Researcher: The target is a VOC family protein from a Candidatus Bathyarchaeota archaeon: MANLRLEGALTFFYYNDLEEASDFYREVMGFERVMDLDWVKIYRIKDGAHLGLVNAEKGSHKPSPIKPVRLQLMVEDAQSWLDHLKGKGLKIDRDELHVGEELKIKAFTVKDPEGYSVEICEFITPYGL

The starting design is an 88-residue minibinder: MKLVGIIQLKLYGKTREEADELQEEYAKKLLAANKKELEELMEKFGVDPGLLEILKKAKRFKVEIFTEYVIKKENGYRATINANLLVD

A model of the two together, with the target as the first chain:
């Protein structure tokens, strides 16, 4: 039997200012850094799910002004996350979550220092995610 | 309008309150700036000279703040304001 088991997923985002991106994910988002090289830093979101931040001068890709990607963080309590991030100093103009009726979610979205979209999402209906 | 880059302002305070006040002050300055004032802000904060040249040649511009935060640093607090620059 072939061993086709996946051990996890790691997504890379590319940055002009790696240190600022690192500060945001470590200090504002609270992710744990698990690898730190001068040109790449890897943060754990949870077991098996990671985000890598890459210095664009050293990486295989250059960031573009428009980022057609979204990091979706699935949480048990999106309102608590909204309050938490505001308390950590992230400026968010709203006190309420938006409700996505088709996907049956409550969520809010922020941008990281270079415009990558990060959405905190609570599923109102469990989907097994 | 076309998104041409990011203007990032970094502001340092000895206390969280000072950094918060600087963030509020400069966010207001950034959003209210006319073209000359924006050029001066970009020069003051060392924003990419290429982006500054694009602004100088533009007919119209727009600034859109998309994230702001304050974080603790070793010897104080740093406020960061990130804004899109759009031009025609």
């Amino acid at each position: 039997m072939a061993n086709l088991r996946l051990e996890g997923a790691l997504t890379f985002f590319y940055y002009n200012d790696l240190e600022e991106a690192s500060d945001f994910y470590r200090e504002v988002m609270g992710f744990e850094r698990v690898m730190d090289l001068d040109w790449v830093k890897i943060y754990r979101i949870k077991d098996g799910a990671h985000l890598g931040l890459v210095n664009a001068e050293k990486g295989s890709h250059k960031p573009s002004p428009i980022k057609p990607v979204r990091l979706q963080l699935m949480v048990e309590d999106a309102q608590s996350w909204l309050d938490h991030l505001k308390g950590k100093g992230l400026k968010i103009d709203r006190d309420e979550l938006h409700v996505g009726e088709e996907l049956k979610i409550k969520a809010f979205t922020v941008k990281d220092p270079e415009g990558y979209s990060v959405e905190i999402c609570e599923f109102i209906t469990p989907y097994g995610l | 309008m076309k998104l041409v880059g990011i203007i990032q302002l970094k502001l340092y305070g000895k206390t969280r309150e000072e950094a918060d006040e600087l963030q509020e002050e400069y966010a207001k300055k950034l959003l209210a700036a006319n073209k000359k004032e924006l050029e001066e802000l970009m020069e003051k904060f060392g924003v990419d000279p290429g982006l500054l040249e694009i602004l100088k040649k533009a007919k119209r511009f727009k600034v859109e703040i998309f994230t702001e935060y304050v974080i603790k640093k070793e010897n104080g607090y740093r406020a960061t304001i990130n804004a899109n620059l759009l031009v025609d």

How does it sit?

Modeller: It lays its strands against the target. Binder Tyr69 rests among the target's Phe24, Val28, Leu90 and Pro113, while binder Phe66 covers the turn around Pro113. The binder's Lys10, Lys73 and Arg78 form salt bridges with an acidic patch made of target Asp17, Glu20 and Asp23. All structures and binding effects here are computed, not measured.

Researcher: What happens to predicted affinity with the binder edits lysine 10 to asparagine, phenylalanine 66 to glutamate and isoleucine 71 to histidine?

Modeller: Predicted affinity falls sharply, so the start remains the running best. No reliable pose emerges. The design gives up Lys10's positive charge, Phe66's ring and the Ile71 side chain that lay against target Asp23 and Glu27. Any of these could matter.

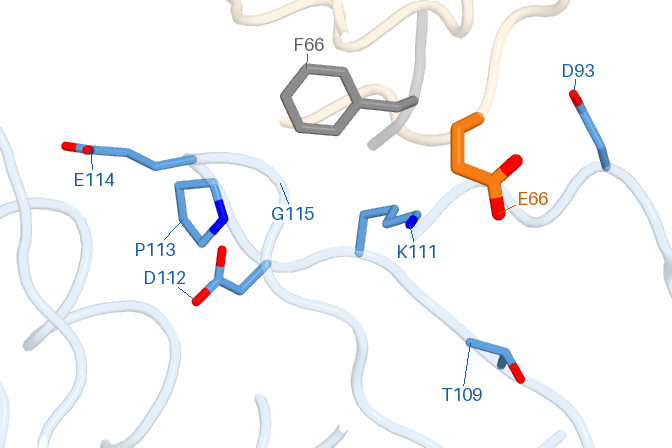
Phenylalanine 66 to glutamate, with the old side chain gray, the new one orange, and target residues including Lys111, Pro113 and Glu114 blue. Only one of the repeated predictions is pictured each time, with dashes for its possible hydrogen bonds; a bond that most other predictions lack is treated as absent in the text.

Researcher: Is glutamine 23 to glutamate, with tyrosine 69 to aspartate and asparagine 82 to tyrosine, an improvement or a regression?

Modeller: A large predicted regression, and the start stays. The binder cannot be placed with confidence. Originally, its Gln23 only grazes target Lys91, and its Asn82 touches target Pro113. Replacing Tyr69 with a charge in hydrophobic surroundings is a plausible cost, though that edit is not isolated.

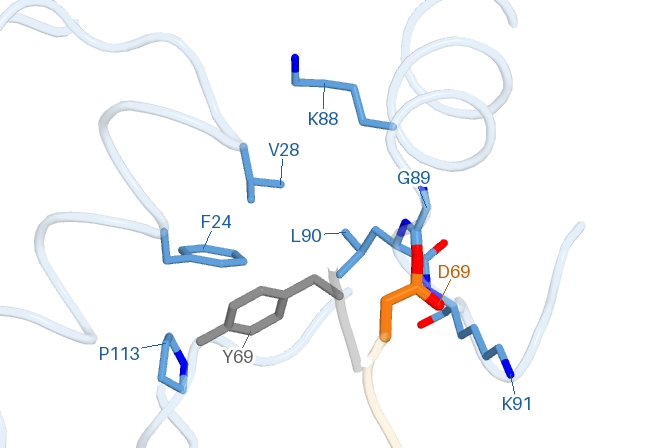
Tyrosine 69 to aspartate, near target Phe24, Val28, Leu90 and Pro113.

Researcher: Rate glutamate 68 to glutamine with valine 70 to glutamate: helps, hurts, or neutral?

Modeller: It helps predicted binding, and becomes the running best. Binder Gln68 still lies against target Lys91 and adds a backbone-to-backbone hydrogen bond with it. Position 70 only brushes target Lys88 and Gly89, before and after. The strand may settle better, but neither edit can take sole credit.

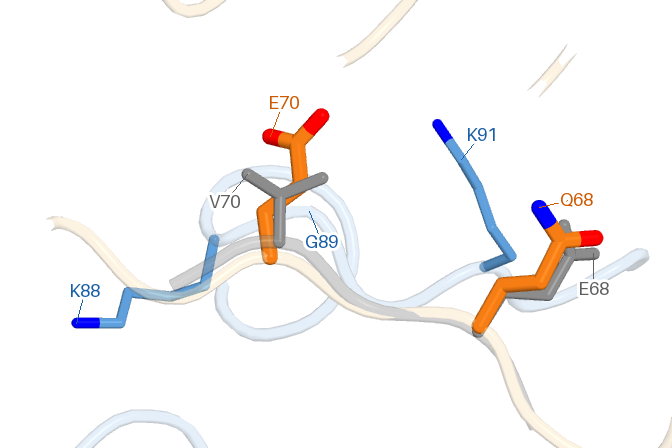
Glutamate 68 to glutamine and valine 70 to glutamate, beside target Lys88, Gly89 and Lys91.

Researcher: How does predicted affinity respond to tyrosine 69 to isoleucine?

Modeller: Predicted affinity drops steeply, and the edit is discarded. Isoleucine still reaches target Phe24 and Pro113, but loses Val28, Leu90 and the hydrogen bond to Glu20. New contacts elsewhere, including a backbone bond from binder Glu70 to target Gly89, do not compensate. The site seems to need tyrosine's long ring, its hydroxyl, or both.

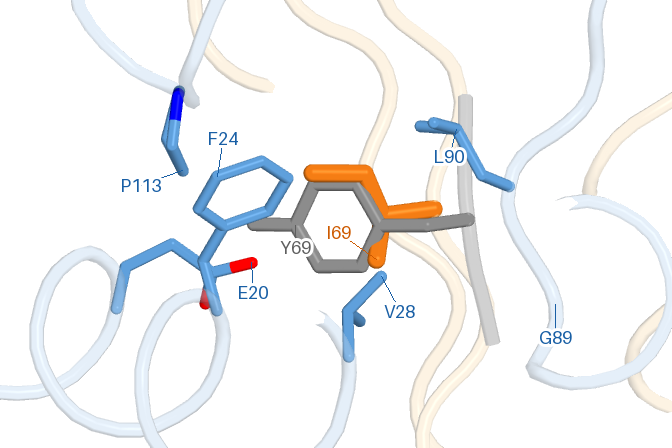
Tyrosine 69 to isoleucine, among target Glu20, Phe24, Val28, Leu90 and Pro113.

Researcher: Is lysine 10 to tyrosine an improvement or a regression over the running best?

Modeller: A regression in modelled binding, so Lys10 stays. Tyrosine touches target Glu20 and hydrogen-bonds to it, but lysine forms salt bridges with both Asp17 and Glu20. A neutral hydroxyl is apparently a poor substitute for a positive charge between these carboxylates.

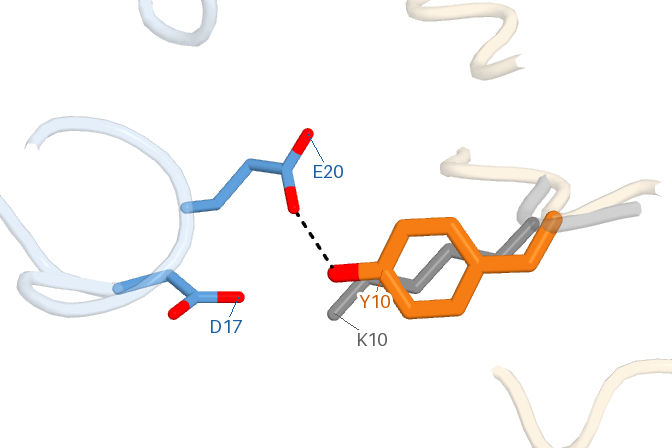
Lysine 10 to tyrosine, facing target Asp17 and Glu20.

Researcher: Does arginine 78 to alanine help, hurt, or make no difference?

Modeller: It is about neutral in the predictions, and the running best is unchanged. The salt bridges to target Glu20 and Asp23 vanish, while binder Ile71 gains contact with target Val28. That gain may offset the loss, or the binder's lysines may already serve the patch adequately.

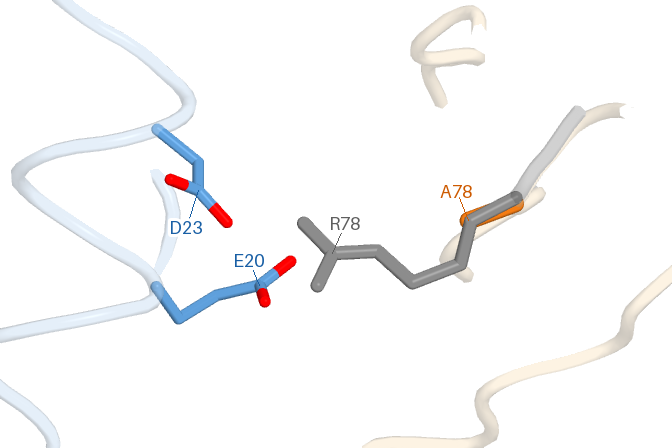
Arginine 78 to alanine, opposite target Glu20 and Asp23.

Researcher: Describe the change in predicted affinity from threonine 67 to glycine.

Modeller: Predicted affinity falls, so Thr67 is retained. Threonine hydrogen-bonds to the backbone of target Lys111 and Asp112, whereas glycine makes no lasting contact. Binder Phe66 also loses touch with target Glu114. Glycine's flexibility may loosen the strand as well.

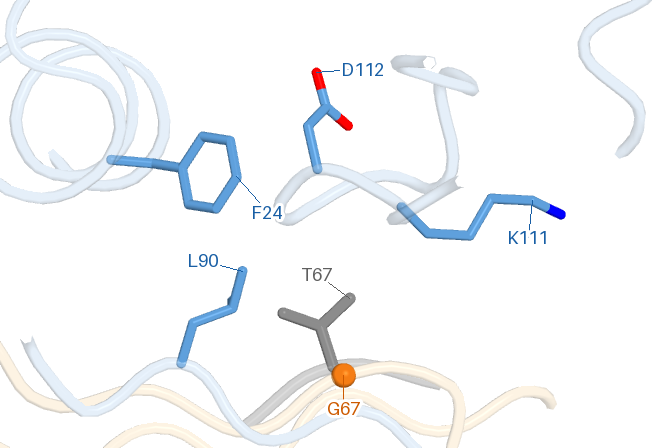
Threonine 67 to glycine, near target Lys111 and Asp112.

Researcher: Take glutamine 8 to arginine, arginine 16 to lysine and arginine 78 to lysine. Improvement or regression?

Modeller: A predicted improvement, and all three enter the running best. Like the glutamine, Arg8 rests on target Glu20, but it adds salt bridges to Asp17 and Glu114 and a hydrogen bond to Pro113's backbone. Binder Lys78 preserves the bridges to target Glu20 and Asp23, while position 16 loses its bond to target Gly87's backbone. Arg8's reach and charge offer a plausible explanation, though its effect is not separated from the others.

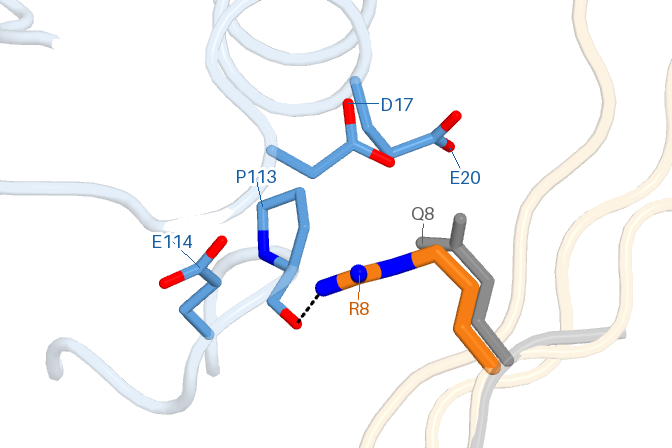
Glutamine 8 to arginine, with target Asp17, Glu20, Pro113 and Glu114.

Researcher: How would you rate isoleucine 6 to arginine?

Modeller: Roughly neutral for predicted binding, so Ile6 stays. Both side chains lie against target Glu114. Arginine adds hydrogen bonds to the backbone of target Pro65 and Glu114, but brings its charge near target Lys67. Repulsion may cancel the benefit.

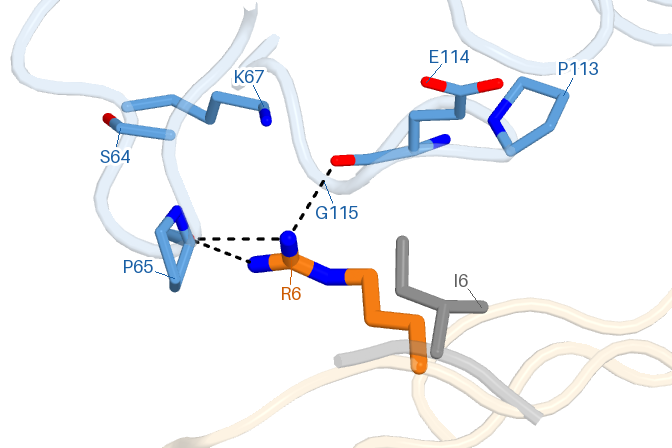
Isoleucine 6 to arginine, beside target Pro65, Lys67 and Glu114.

Researcher: What does isoleucine 71 to lysine do to predicted affinity?

Modeller: Predicted affinity falls a long way, and the edit is dropped. Isoleucine fits against target Asp23, Glu27 and Val28. Lysine keeps only Glu27 of these and approaches the target's positive Arg26. Salt bridges from binder Lys10 to target Glu20 and binder Lys78 to target Asp23 also disappear. Despite the nearby acids, this spot appears to prefer nonpolar packing.

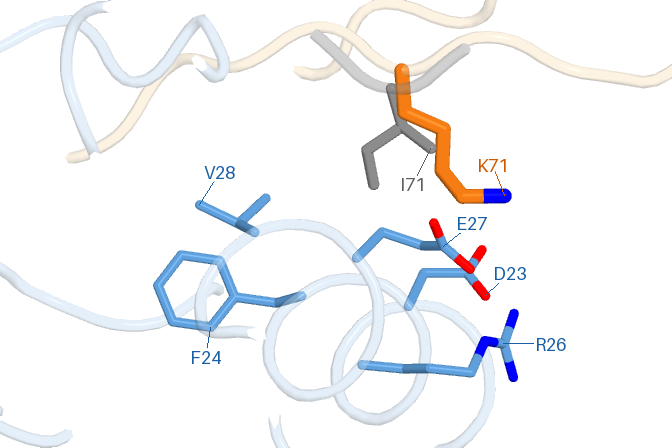
Isoleucine 71 to lysine, against target Asp23, Arg26, Glu27 and Val28.

Researcher: Is phenylalanine 66 to tyrosine, with glutamate 70 to valine and asparagine 82 to valine, a step forward or back?

Modeller: A large step back in computed binding, so none is kept. Tyr66 hydrogen-bonds to the backbone of target Pro113 and Gly115, but loses phenylalanine's packing against Pro113 and Glu114. Binder Val70 makes a backbone bond with target Lys88, Val82 still touches target Pro113, and binder Ile71 loses target Val28. Lost packing may outweigh the new bonds, but the contacts do not clearly explain so large a fall.

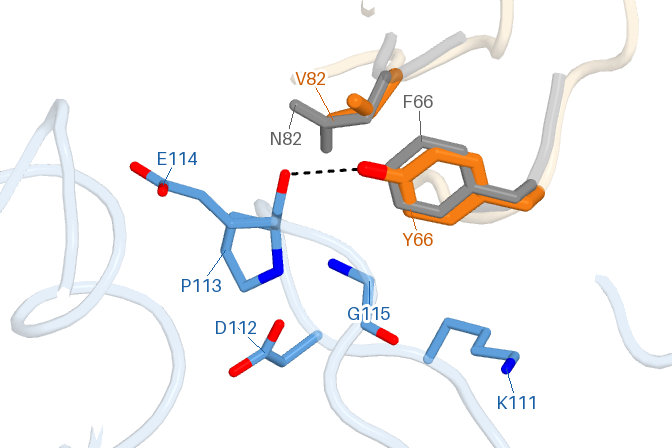
Phenylalanine 66 to tyrosine and asparagine 82 to valine, along target Lys111 through Gly115.

Researcher: Rate phenylalanine 66 to methionine, glutamine 68 to aspartate and tyrosine 69 to glutamine together.

Modeller: They hurt predicted binding badly, and the running best stands. There is no dependable pose to inspect. The rings that flanked target Pro113 are both gone, as is the glutamine against target Lys91. The result fits a need for Tyr69 without isolating it.

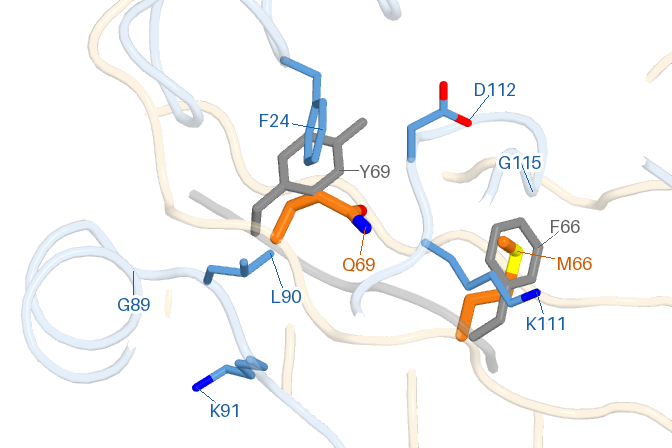
Tyrosine 69 to glutamine and phenylalanine 66 to methionine, laid onto the earlier design's pose near target Phe24, Leu90 and Lys111.

Researcher: Which way does predicted affinity move with leucine 3 to proline?

Modeller: Predicted affinity rises, making this the running best. Both residues sit against target Pro65, so the contacts do not explain the gain. Proline restricts the backbone and might steady the start of the binder's first strand.

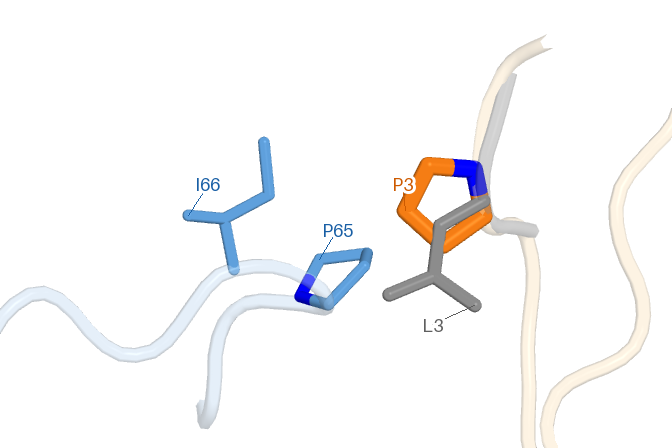
Leucine 3 to proline, next to target Pro65 and Ile66.

Researcher: Is proline 3 to isoleucine, with isoleucine 6 to lysine and lysine 73 to serine, an improvement or a regression?

Modeller: A predicted regression, so it is set aside. Ile3 still meets target Pro65. Lys6 hydrogen-bonds to that residue's backbone but sits near the like charge of target Lys67. Ser73 avoids target Arg26 yet gives up the bridge to Asp23, and binder Arg8 loses its bridge to target Glu114. Poorer charge pairing, the loss of proline, or both could be responsible.

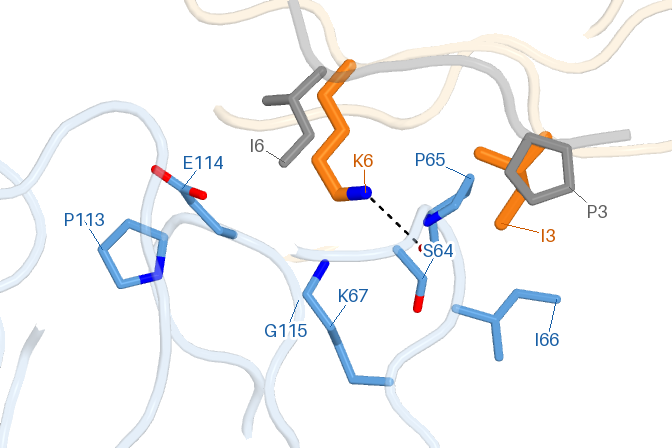
Isoleucine 6 to lysine and proline 3 to isoleucine, near target Pro65, Lys67 and Glu114.

Researcher: Do glutamine 68 to serine, glutamate 70 to asparagine and threonine 80 to valine help, hurt, or neither?

Modeller: They hurt modelled binding and are not carried forward. Ser68 keeps the backbone bond with target Lys91 but loses the packing, and position 70's backbone bond shifts from target Gly89 to Lys88. Val80 lacks the hydroxyl that bonded to target Glu20. The binder's Tyr69 also loses its bond to Glu20, its Arg8 the bridge to target Glu114, and its Lys10 the bridge to target Asp17. Together, the edits seem to disturb a connected polar network.

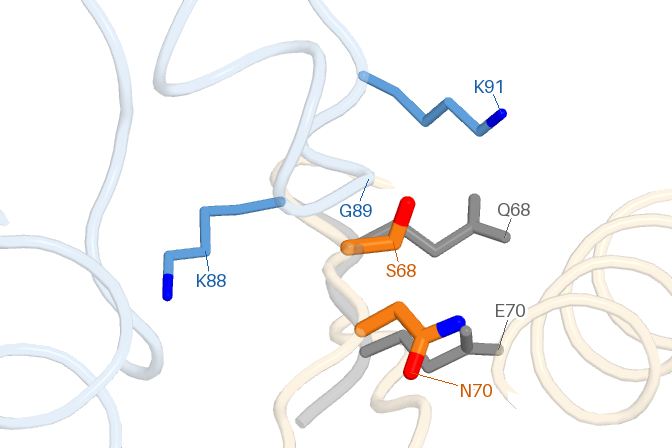
Glutamine 68 to serine and glutamate 70 to asparagine, beside target Lys88, Gly89 and Lys91.

Researcher: Describe predicted affinity after proline 3 to glycine, arginine 8 to glutamine and lysine 10 to glutamine.

Modeller: Predicted affinity falls heavily, leaving the running best in place. Gly3 scarcely reaches target Pro65. Gln8 only grazes target Asp17 and Glu20, and Gln10 offers just a hydrogen bond to Glu20. The salt bridges from both positions are gone, which probably contributes, though glycine's share is unknown.

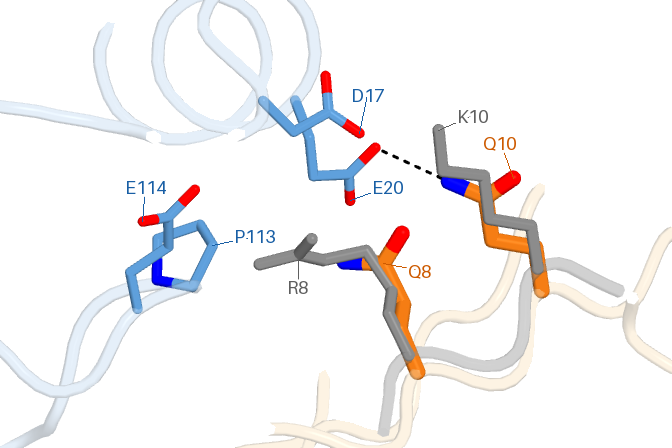
Arginine 8 to glutamine and lysine 10 to glutamine, facing target Asp17, Glu20, Pro113 and Glu114.

Researcher: Which design is best overall?

Modeller: The one carrying leucine 3 to proline, glutamine 8 to arginine, arginine 16 to lysine, glutamate 68 to glutamine, valine 70 to glutamate and arginine 78 to lysine. Its interface is confidently modelled, and its predicted binding is far better than the start's. Its sequence is: MKPVGIIRLKLYGKTKEEADELQEEYAKKLLAANKKELEELMEKFGVDPGLLEILKKAKRFKVEIFTQYEIKKENGYKATINANLLVD

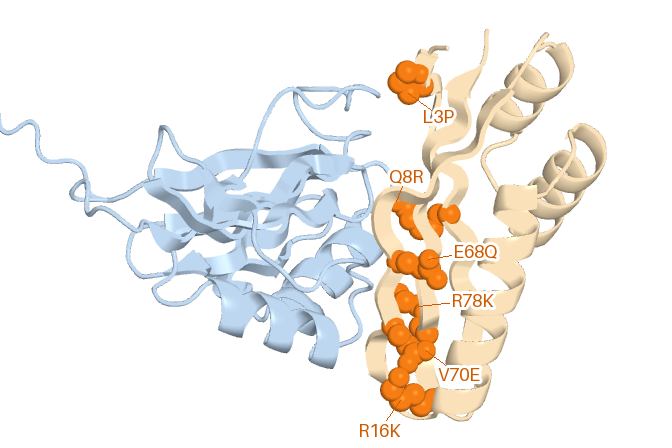
The whole final complex, with the target pale blue, the binder pale orange and side chains that differ from the start as orange spheres.

Researcher: What does this target want from a binder?

Modeller: The predictions most clearly favor tyrosine at binder position 69, spanning the target's hydrophobic patch and Glu20, and a nonpolar isoleucine at 71 against the target helix. Along the same strand, they favor Thr67 for bonding to the target backbone. Phenylalanine at 66, Gln68 with Glu70, and a hydroxyl at 80 have support only from combined edits.

They also favor positive side chains facing target Asp17, Glu20 and Glu114: lysine at binder position 10 and probably arginine at 8. Proline is preferred at 3, while the charge at 78 looks dispensable.

They argue against shrinking binder Tyr69, putting glycine at 67, neutralizing 10, or placing lysine at 71 near target Arg26. Extra hydrogen bonds bring no predicted gain in the designs where they come with lost packing or a nearby like charge.